Biochemist: The target is a DUF2190 family protein from a Chloroflexota bacterium: MAALSGQKTVTTAGTAEALGSVNVQGPLMVKALTTNTGLAYIGNDGAGDVASTNGLPLLAGDVVVFDWVGNLASIMVDVAVDGEGVAWIVLDL

The starting nanobody is: QVQLQESGGGLVQPGGSLRLSCAASGDSSILFLVGWYRQAPGHQRELVAVKSYFGNELYTESVKGRFTISRDNARKMVYLQMNSLKPEDTAVYYCNAYRVSIISGGGSYYDYWGQGTQVTVSS

Predicted starting complex, target first:
């Protein structure tokens, strides 16, 4: 499987956006952008109601690995500062 | 279940120092992000300092250079060293931690809060 990667920024802090629309079907690594000045938040319930109060917070450069993701749309992202975000990469295991 | 217990608050004169401690007890698991928040009367709770499992840190601007967060993962302790205290640092300080369980197609995370410890800086 060829590696896929990308970045996602959230335009308005407090308004969560899907990580993307790519069909992954495998393990995924997500890293808060190193240029972030505030926390990023990651949710995985697919509903789009992730907010700064109920998502997993990541400091700039922090990493979380999901051992399986079907589609990137199941991962929601929010931020404390407008325009900040995360990077992601599909892992070939 | 994780329980958090703060200690080390008190009354101190401007320019003084305090060290807050937070003991985590309960189910053994990785505390992914730990931190300190504070709330003064009439204000919303605000971030003071957070430290991730990976060692990355974030401080609110007003405490940079004066406060230092640290953690002892083996003892499940989180500390806040507060130096050069100012009257505007007066607040109730809360320990906060996020626990992460196994992530599979999603995963679970839980946040926990302590009861708070009062810090008063008076001239």
């Amino acid at each position: 499987m060829a590696a896929l990667s990308g970045q996602k920024t959230v335009t308005t802090a407090g308004t969560a956006e899907a990580l993307g629309s790519v069909n992954v079907q495998g393990p995924l690594m997500v890293k808060a952008l190193t240029t972030n000045t505030g926390l990023a938040y990651i949710g995985n319930d697919g509903a789009g109601d992730v907010a700064s109060t109920n998502g997993l917070p990541l400091l700039a450069g922090d990493v979380v690995v999901f051992d399986w993701v079907g589609n990137l749309a199941s991962i929601m992202v929010d931020v404390a500062v407008d325009g900040e975000g995360v990077a992601w990469i599909v892992l070939d295991l | 279940q994780v329980q958090l217990q703060e200690s080390g608050g008190g009354l101190v004169q401007p320019g003084g120092s305090l060290r807050l401690s937070c003991a985590a007890s309960g189910d053994s698991s990785i505390l992914f992000l730990v931190g300190w928040y504070r709330q003064a009367p009439g204000h919303q709770r605000e971030l003071v300092a957070v430290k991730s499992y990976f060692g990355n840190e974030l401080y609110t601007e007003s405490v940079k250079g004066r406060f230092t967060i640290s953690r002892d993962n083996a003892r499940k302790m989180v500390y806040l060293q507060m130096n050069s205290l100012k009257p505007e640092d007066t607040a109730v300080y809360y320990c906060n931690a996020y626990r992460v369980s196994i992530i599979s197609g999603g995963g679970s995370y839980y946040d926990y809060w302590g009861q708070g410890t009062q810090v008063t800086v008076s001239s």

Structural biologist: Every structure and binding outcome here comes from computation rather than measurement.

Biochemist: Numbering sequentially along each chain, the first step is Glu57→Ser in the binder's CDR2. Better, worse or a tie?

Structural biologist: Worse, by prediction. Glu57 only grazes target Leu59, yet with serine the binder has no reliable placement. So faint a contact doesn't explain the loss. The starting design remains the parent, the one we build on.

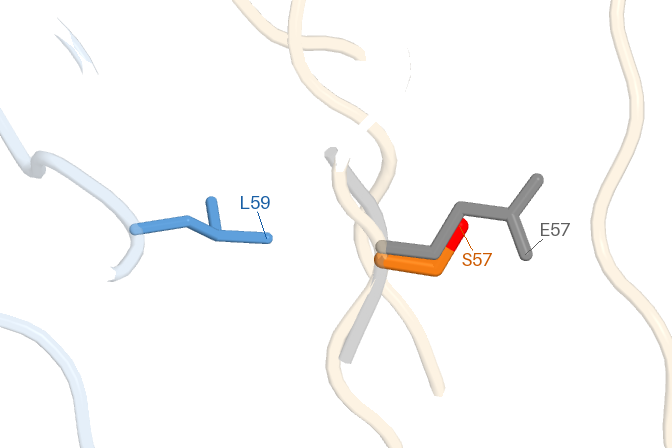
Glu57→Ser beside target Leu59, with the old side chain gray, the new one orange and the target blue. Dashes in these pictures mark polar contacts in a single prediction; the text goes by what most predictions agree on, which may be fewer bonds.

Biochemist: Does Phe32→Val in CDR1 give better affinity than the parent has?

Structural biologist: No, poorer predicted affinity. Phe32 rests against target Leu56 and Leu58, and the variant has no convincing pose. Valine is hydrophobic too, but probably too short to cover those leucines.

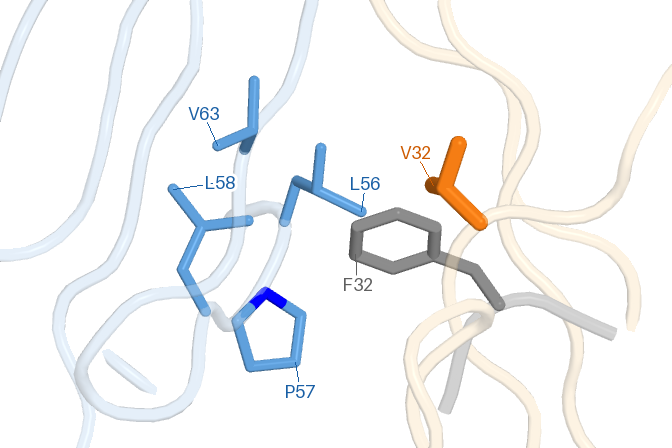
Phe32→Val with target Leu56, Pro57, Leu58 and Val63.

Biochemist: Is binding up, down or flat after Ile103→Leu in CDR3?

Structural biologist: Up in the model, so this becomes the parent. Ile103 touches target Phe66, whereas leucine has no consistent partner at this stage. However, binder Gly105 gains a backbone-to-backbone hydrogen bond with target Val65. Moving the side chain's branch away from the backbone may let the loop settle differently.

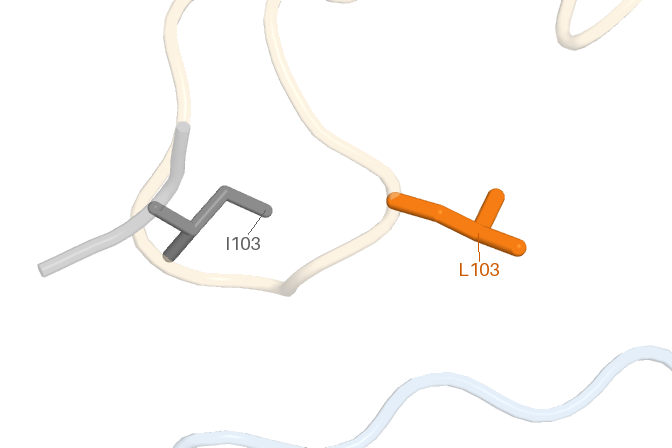
Ile103→Leu, with the old binder laid onto the new pose.

Biochemist: Is binding enhanced by Ser52→Arg in CDR2?

Structural biologist: No, it's predicted to be greatly diminished. Ser52 sits against target Leu59 and hydrogen-bonds to target Asp62. Arginine might seem a natural partner for that aspartate, but no dependable pose emerges, which suggests there is too little room.

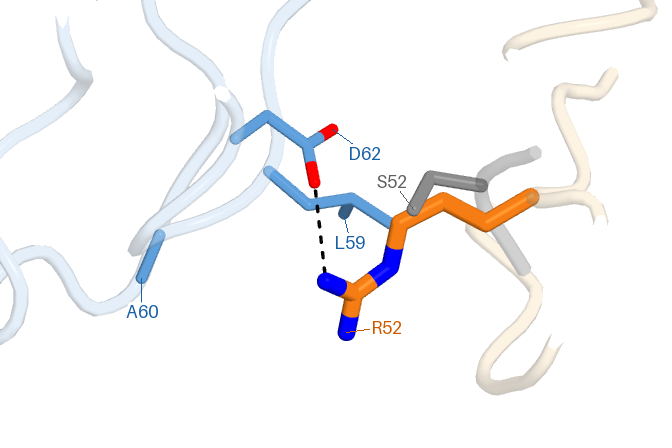
Ser52→Arg with target Leu59, Ala60 and Asp62.

Biochemist: Could Gly105→Pro in CDR3 cost the binder some grip?

Structural biologist: Yes, the modelled grip loosens. Glycine's backbone hydrogen bond with target Val65 gives way to glancing contacts with target Asn44 and Phe66. Proline lacks an amide hydrogen and restricts the backbone, and either could matter in this version of the loop.

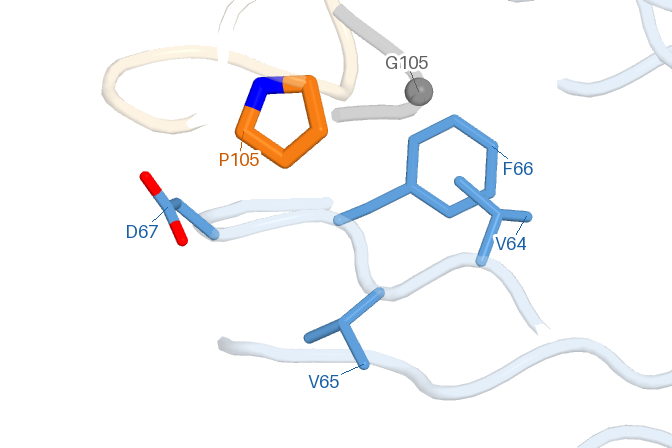
Gly105→Pro with target Val64, Val65, Phe66 and Asp67.

Biochemist: What would you expect Phe54→Arg in CDR2 to do to binding?

Structural biologist: Probably strengthen it, and the edit is kept. Phe54 lies against target Asp62 and Val63; arginine lies against target Gly61, and the pose shifts. Binder Tyr53 now meets target Asp62 and hydrogen-bonds to the backbone of target Val63, while binder Leu58 reaches target Leu39. The hydrogen bonds from binder Asn56 to target Asp62 and binder Gly105 to target Val65 disappear. A positive charge near Asp62 may help, though so may the rearrangement.

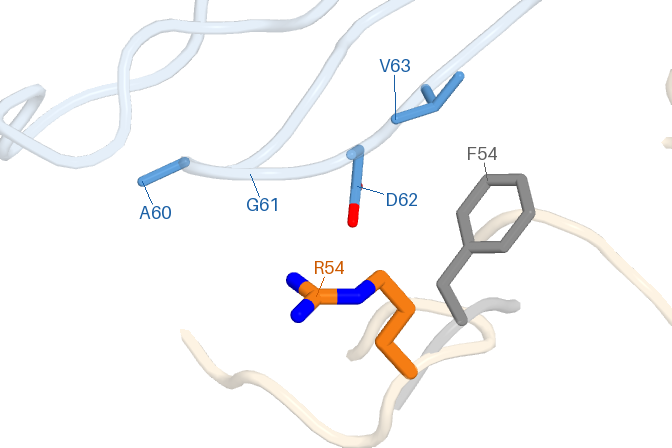
Phe54→Arg with target Ala60, Gly61, Asp62 and Val63.

Biochemist: How would you tag Tyr109→Phe in CDR3: better, worse or tie?

Structural biologist: A predicted tie, so the parent stays. Both rings cover target Gly55 and Leu56. Tyrosine's hydrogen bond to the backbone of target Asn54 is lost, apparently at little cost.

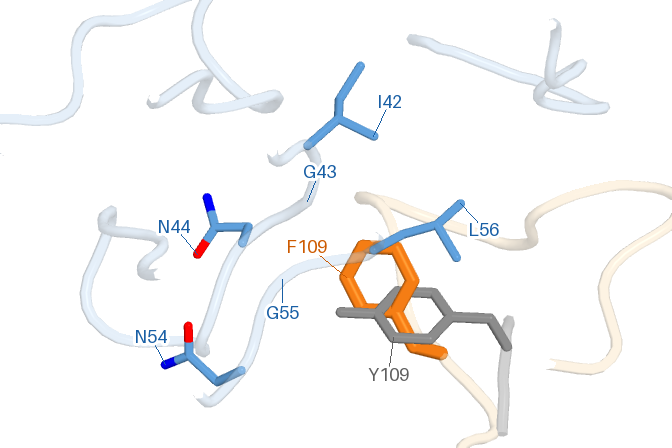
Tyr109→Phe with target residues including Asn54, Gly55 and Leu56.

Biochemist: Do Gly105→Pro, Ser108→Gly and Tyr109→Phe together in CDR3 improve on the parent's affinity?

Structural biologist: Yes, computed affinity is better, and all three carry forward. Gly105 only brushes target Asp67 and Trp68, but Pro105 nestles against target Ser74 and Ile75 and makes a backbone hydrogen bond with target Asn44. Position 108 has no lasting contact either way. Phe109 again keeps the ring contacts and loses the hydrogen bond, and binder Arg54 gains a bond to the backbone of target Ala60.

Proline alone hurt on an earlier parent. Perhaps glycine's flexibility or the shifted pose now accommodates it, but no single edit can take the credit.

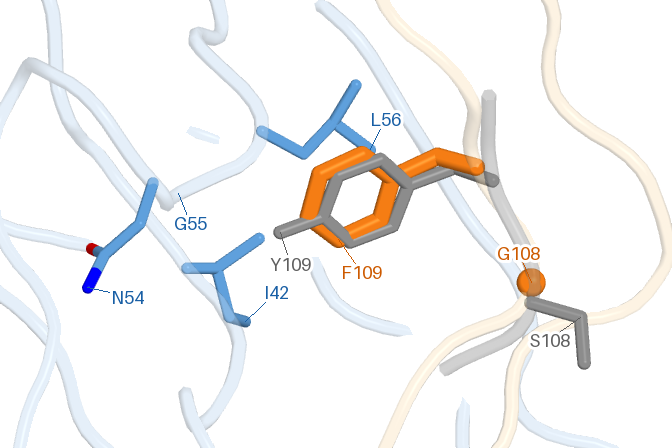
Tyr109→Phe and Ser108→Gly with target Ile42, Asn54, Gly55 and Leu56.

Biochemist: Up, down or flat after Arg54→Tyr in CDR2?

Structural biologist: Sharply down in the prediction. Here Arg54 forms a salt bridge with target Asp62 and hydrogen-bonds to the target backbone at Ala60 and Gly61. Tyrosine instead leans on target Asp62 and Val63, bonding to the latter's backbone. Binder Tyr53 loses its hold on those two residues, and binder Ser52 comes off target Leu59. Binder Asn56 gains contacts with target Leu59 and Asp62, seemingly too little to replace the arginine's network.

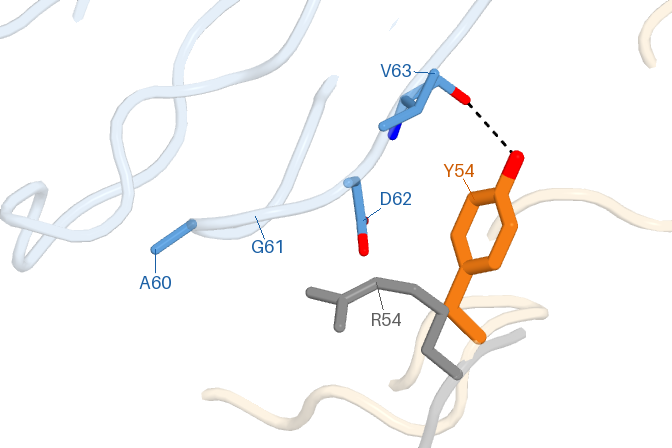
Arg54→Tyr with target Ala60, Gly61, Asp62 and Val63.

Biochemist: Does Ser52→Val in CDR2 enhance binding?

Structural biologist: No, predicted binding is much diminished. Serine's contacts with target Leu59 and Asp62 give way to an uncertain pose. Valine is branched and cannot hydrogen-bond to the aspartate through its side chain. Taken with arginine, this suggests the site needs something both small and polar.

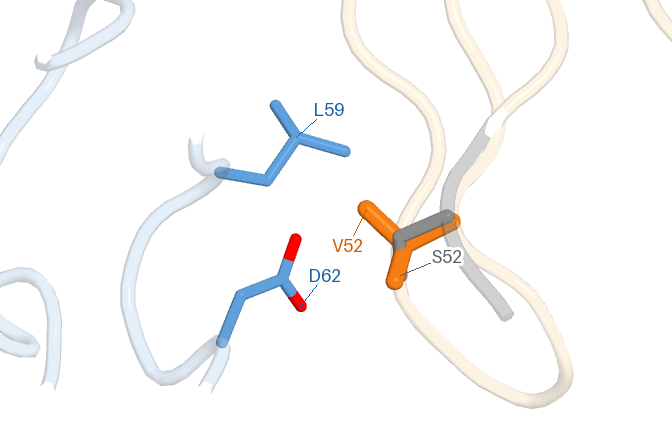
Ser52→Val laid onto the earlier design's pose, with target Leu59 and Asp62.

Biochemist: Could Phe109→Ile in CDR3 loosen the grip?

Structural biologist: Yes, considerably, in the model. The ring spans target Gly55 and Leu56, while isoleucine reaches only Leu56. A flat ring probably suits the exposed backbone at a glycine better. CDR2 changes too: Arg54 trades contacts at target Ala60 and Gly61 for packing against Asp62, Ser52 leaves target Leu59, and Asn56 picks up target Leu59 and Asp62.

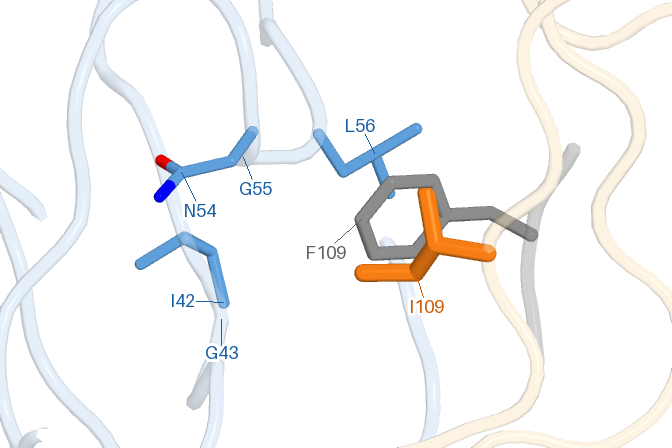
Phe109→Ile with target residues including Asn54, Gly55 and Leu56.

Biochemist: What should Ile102→Arg in CDR3 do to binding, if anything?

Structural biologist: It's expected to strengthen it, giving a new parent. Isoleucine puts a hydrocarbon against target Asp67, whereas arginine forms a salt bridge with it. That charge match likely explains the gain. Meanwhile binder Asn56 gains target Leu59, and binder Arg54 loses its bond to target Ala60 and its packing against Gly61.

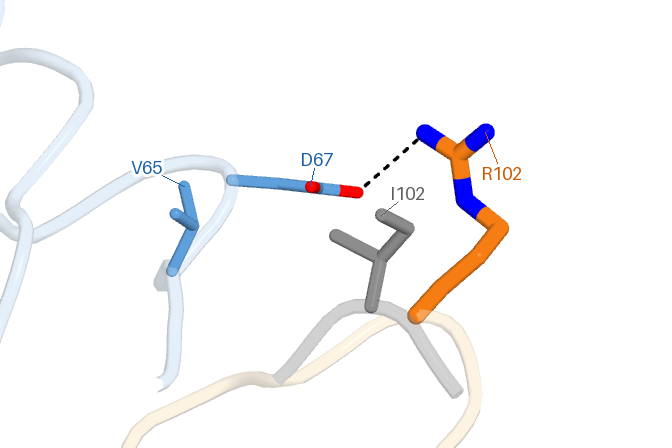
Ile102→Arg with target Val65 and Asp67.

Biochemist: Better, worse or tie for Leu58→Pro in the binder's CDR2?

Structural biologist: Far worse, as predicted. This leucine covers target Gly38, Leu39 and Leu59, and with proline the binder can't be placed reliably. Proline probably removes that hydrophobic cover and may distort the backbone too.

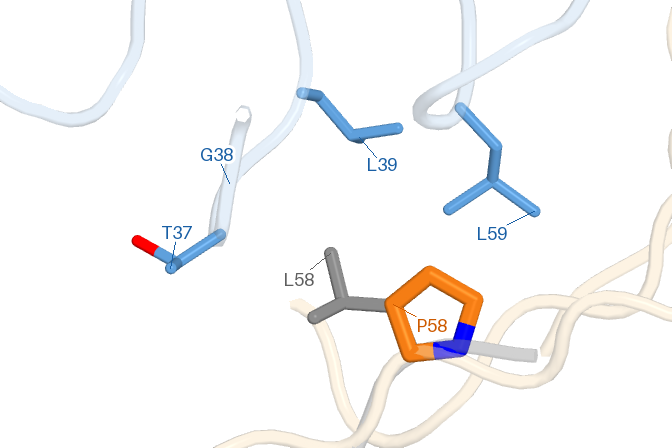
Leu58→Pro laid onto the earlier design's pose, with target Thr37, Gly38, Leu39 and Leu59.

Biochemist: Does Phe32→Trp in CDR1 give better affinity than the parent's?

Structural biologist: No, much poorer computed affinity. Phe32 now fits against target Leu56, Leu58 and Val64, and tryptophan yields no trustworthy pose. Since the smaller valine also loses, the patch seems closely matched to phenylalanine's size.

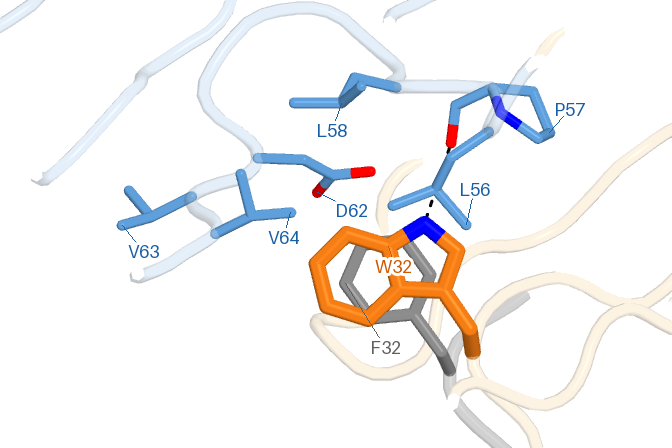
Phe32→Trp with target residues including Leu56, Leu58 and Val64.

Biochemist: Take Ser28→Ile in CDR1, Arg54→Tyr in CDR2 and Val100→Ile in CDR3 together. Up, down or flat?

Structural biologist: Flat in the model, so none is kept. Position 28 has no stable contact before or after, and position 100 stays on target Leu56. Arg54 bonds to the backbone of target Gly61 and touches Val63; tyrosine bonds to the backbone of target Val63 and touches both it and Asp62. This step alone can't exclude effects that cancel.

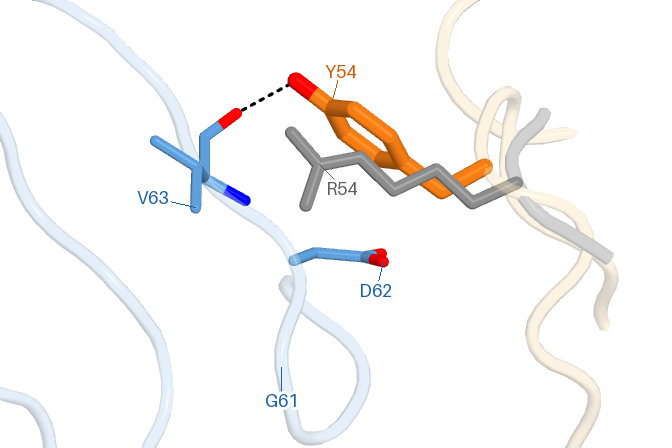
Arg54→Tyr with target Gly61, Asp62 and Val63.

Biochemist: Is binding enhanced by Arg54→Tyr alone on this parent?

Structural biologist: No, it's predicted to be essentially unaltered, and arginine stays. The hydrogen bond again moves from target Gly61 to Val63, with added packing against Asp62. The same edit was very costly earlier, when arginine also had the Asp62 salt bridge and the Ala60 bond. It has neither in this parent, so there may be less to lose.

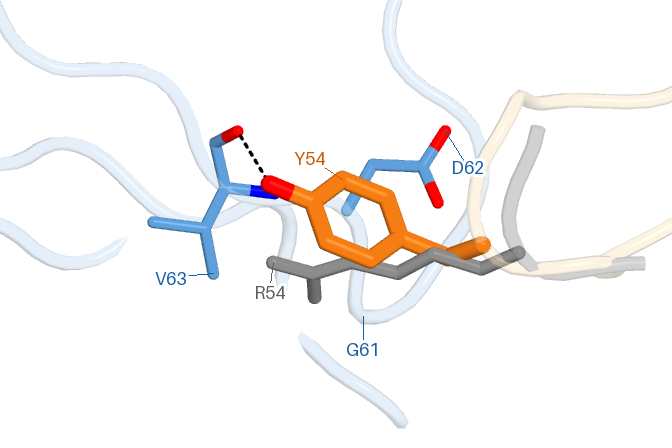
Arg54→Tyr beside target Gly61, Asp62 and Val63.

Biochemist: Could Ser28→Ile by itself cost any grip?

Structural biologist: No, the modelled grip stays as before. Neither side chain steadily engages the target, so the extra hydrophobic surface presumably has nothing to bury against.

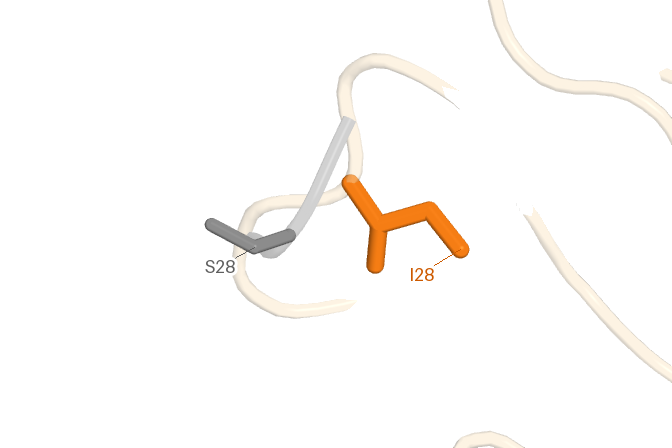
Ser28→Ile in close-up.

Biochemist: And what would you expect from Val100→Ile alone?

Structural biologist: Probably nothing, and the parent stands. Both residues contact target Leu56, and the extra carbon finds no new partner.

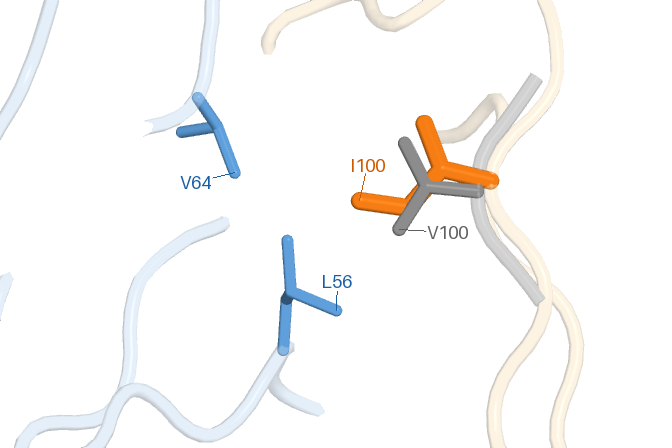
Val100→Ile with target Leu56 and Val64.

Biochemist: Is Asp111→Asn in CDR3 better, worse or a tie?

Structural biologist: A computed tie, so it isn't adopted. Neither residue holds a contact with the target, which may be why the charge matters little. Binder Leu47, in the framework, loses touch with target Leu39 without an evident penalty.

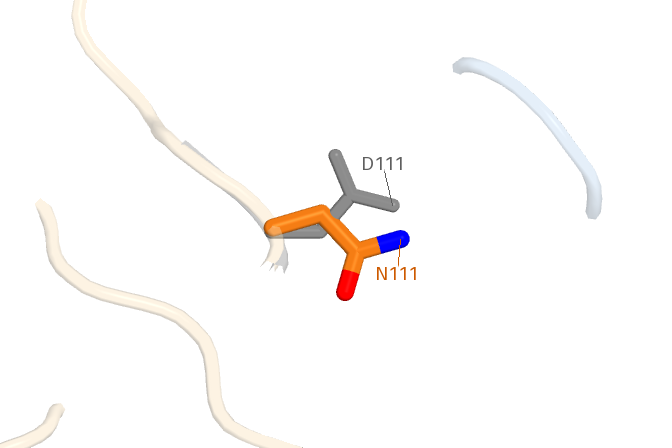
Asp111→Asn in close-up.

Biochemist: Which design comes out best overall?

Structural biologist: The one carrying Phe54→Arg, Ile102→Arg, Ile103→Leu, Gly105→Pro, Ser108→Gly and Tyr109→Phe. It is predicted to bind far better than the start, with a confidently modelled interface. Its sequence is: QVQLQESGGGLVQPGGSLRLSCAASGDSSILFLVGWYRQAPGHQRELVAVKSYRGNELYTESVKGRFTISRDNARKMVYLQMNSLKPEDTAVYYCNAYRVSRLSPGGGFYDYWGQGTQVTVSS

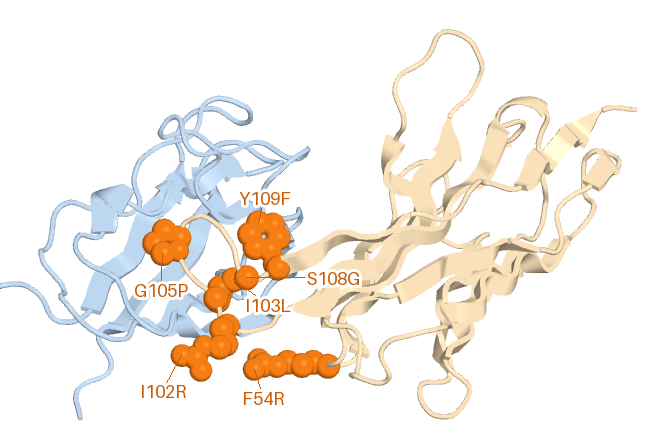
The final complex, with the target pale blue, the binder pale orange and side chains that differ from the start as orange spheres.

Biochemist: So what does this target want from a binder?

Structural biologist: The predictions favor well-fitted hydrophobic cover for the target's stretch from Leu56 to Leu59. The binder supplies phenylalanine at 32, leucine at 58 and an aromatic ring at 109, supported by Leu33, Val50, Tyr98 and either valine or isoleucine at 100. In the final model, binder Leu103 also lies against target Leu56 and Val64 through Phe66, and Pro105 reaches target Ser74 and Ile75, though that proline is favored only in combination.

Around this core, they favor polar partners for the target's aspartates: a small serine at 52 for Asp62, and arginine at 102 for Asp67. At 54, arginine beats phenylalanine, while tyrosine matches it only in the later setting.

They argue against shrinking or enlarging Phe32, putting bulk at 52, placing proline at 58, removing the ring at 109 and, for unclear reasons, replacing Glu57 with serine. The edits at 28 and 111, which make no steady contact, offer no predicted gain.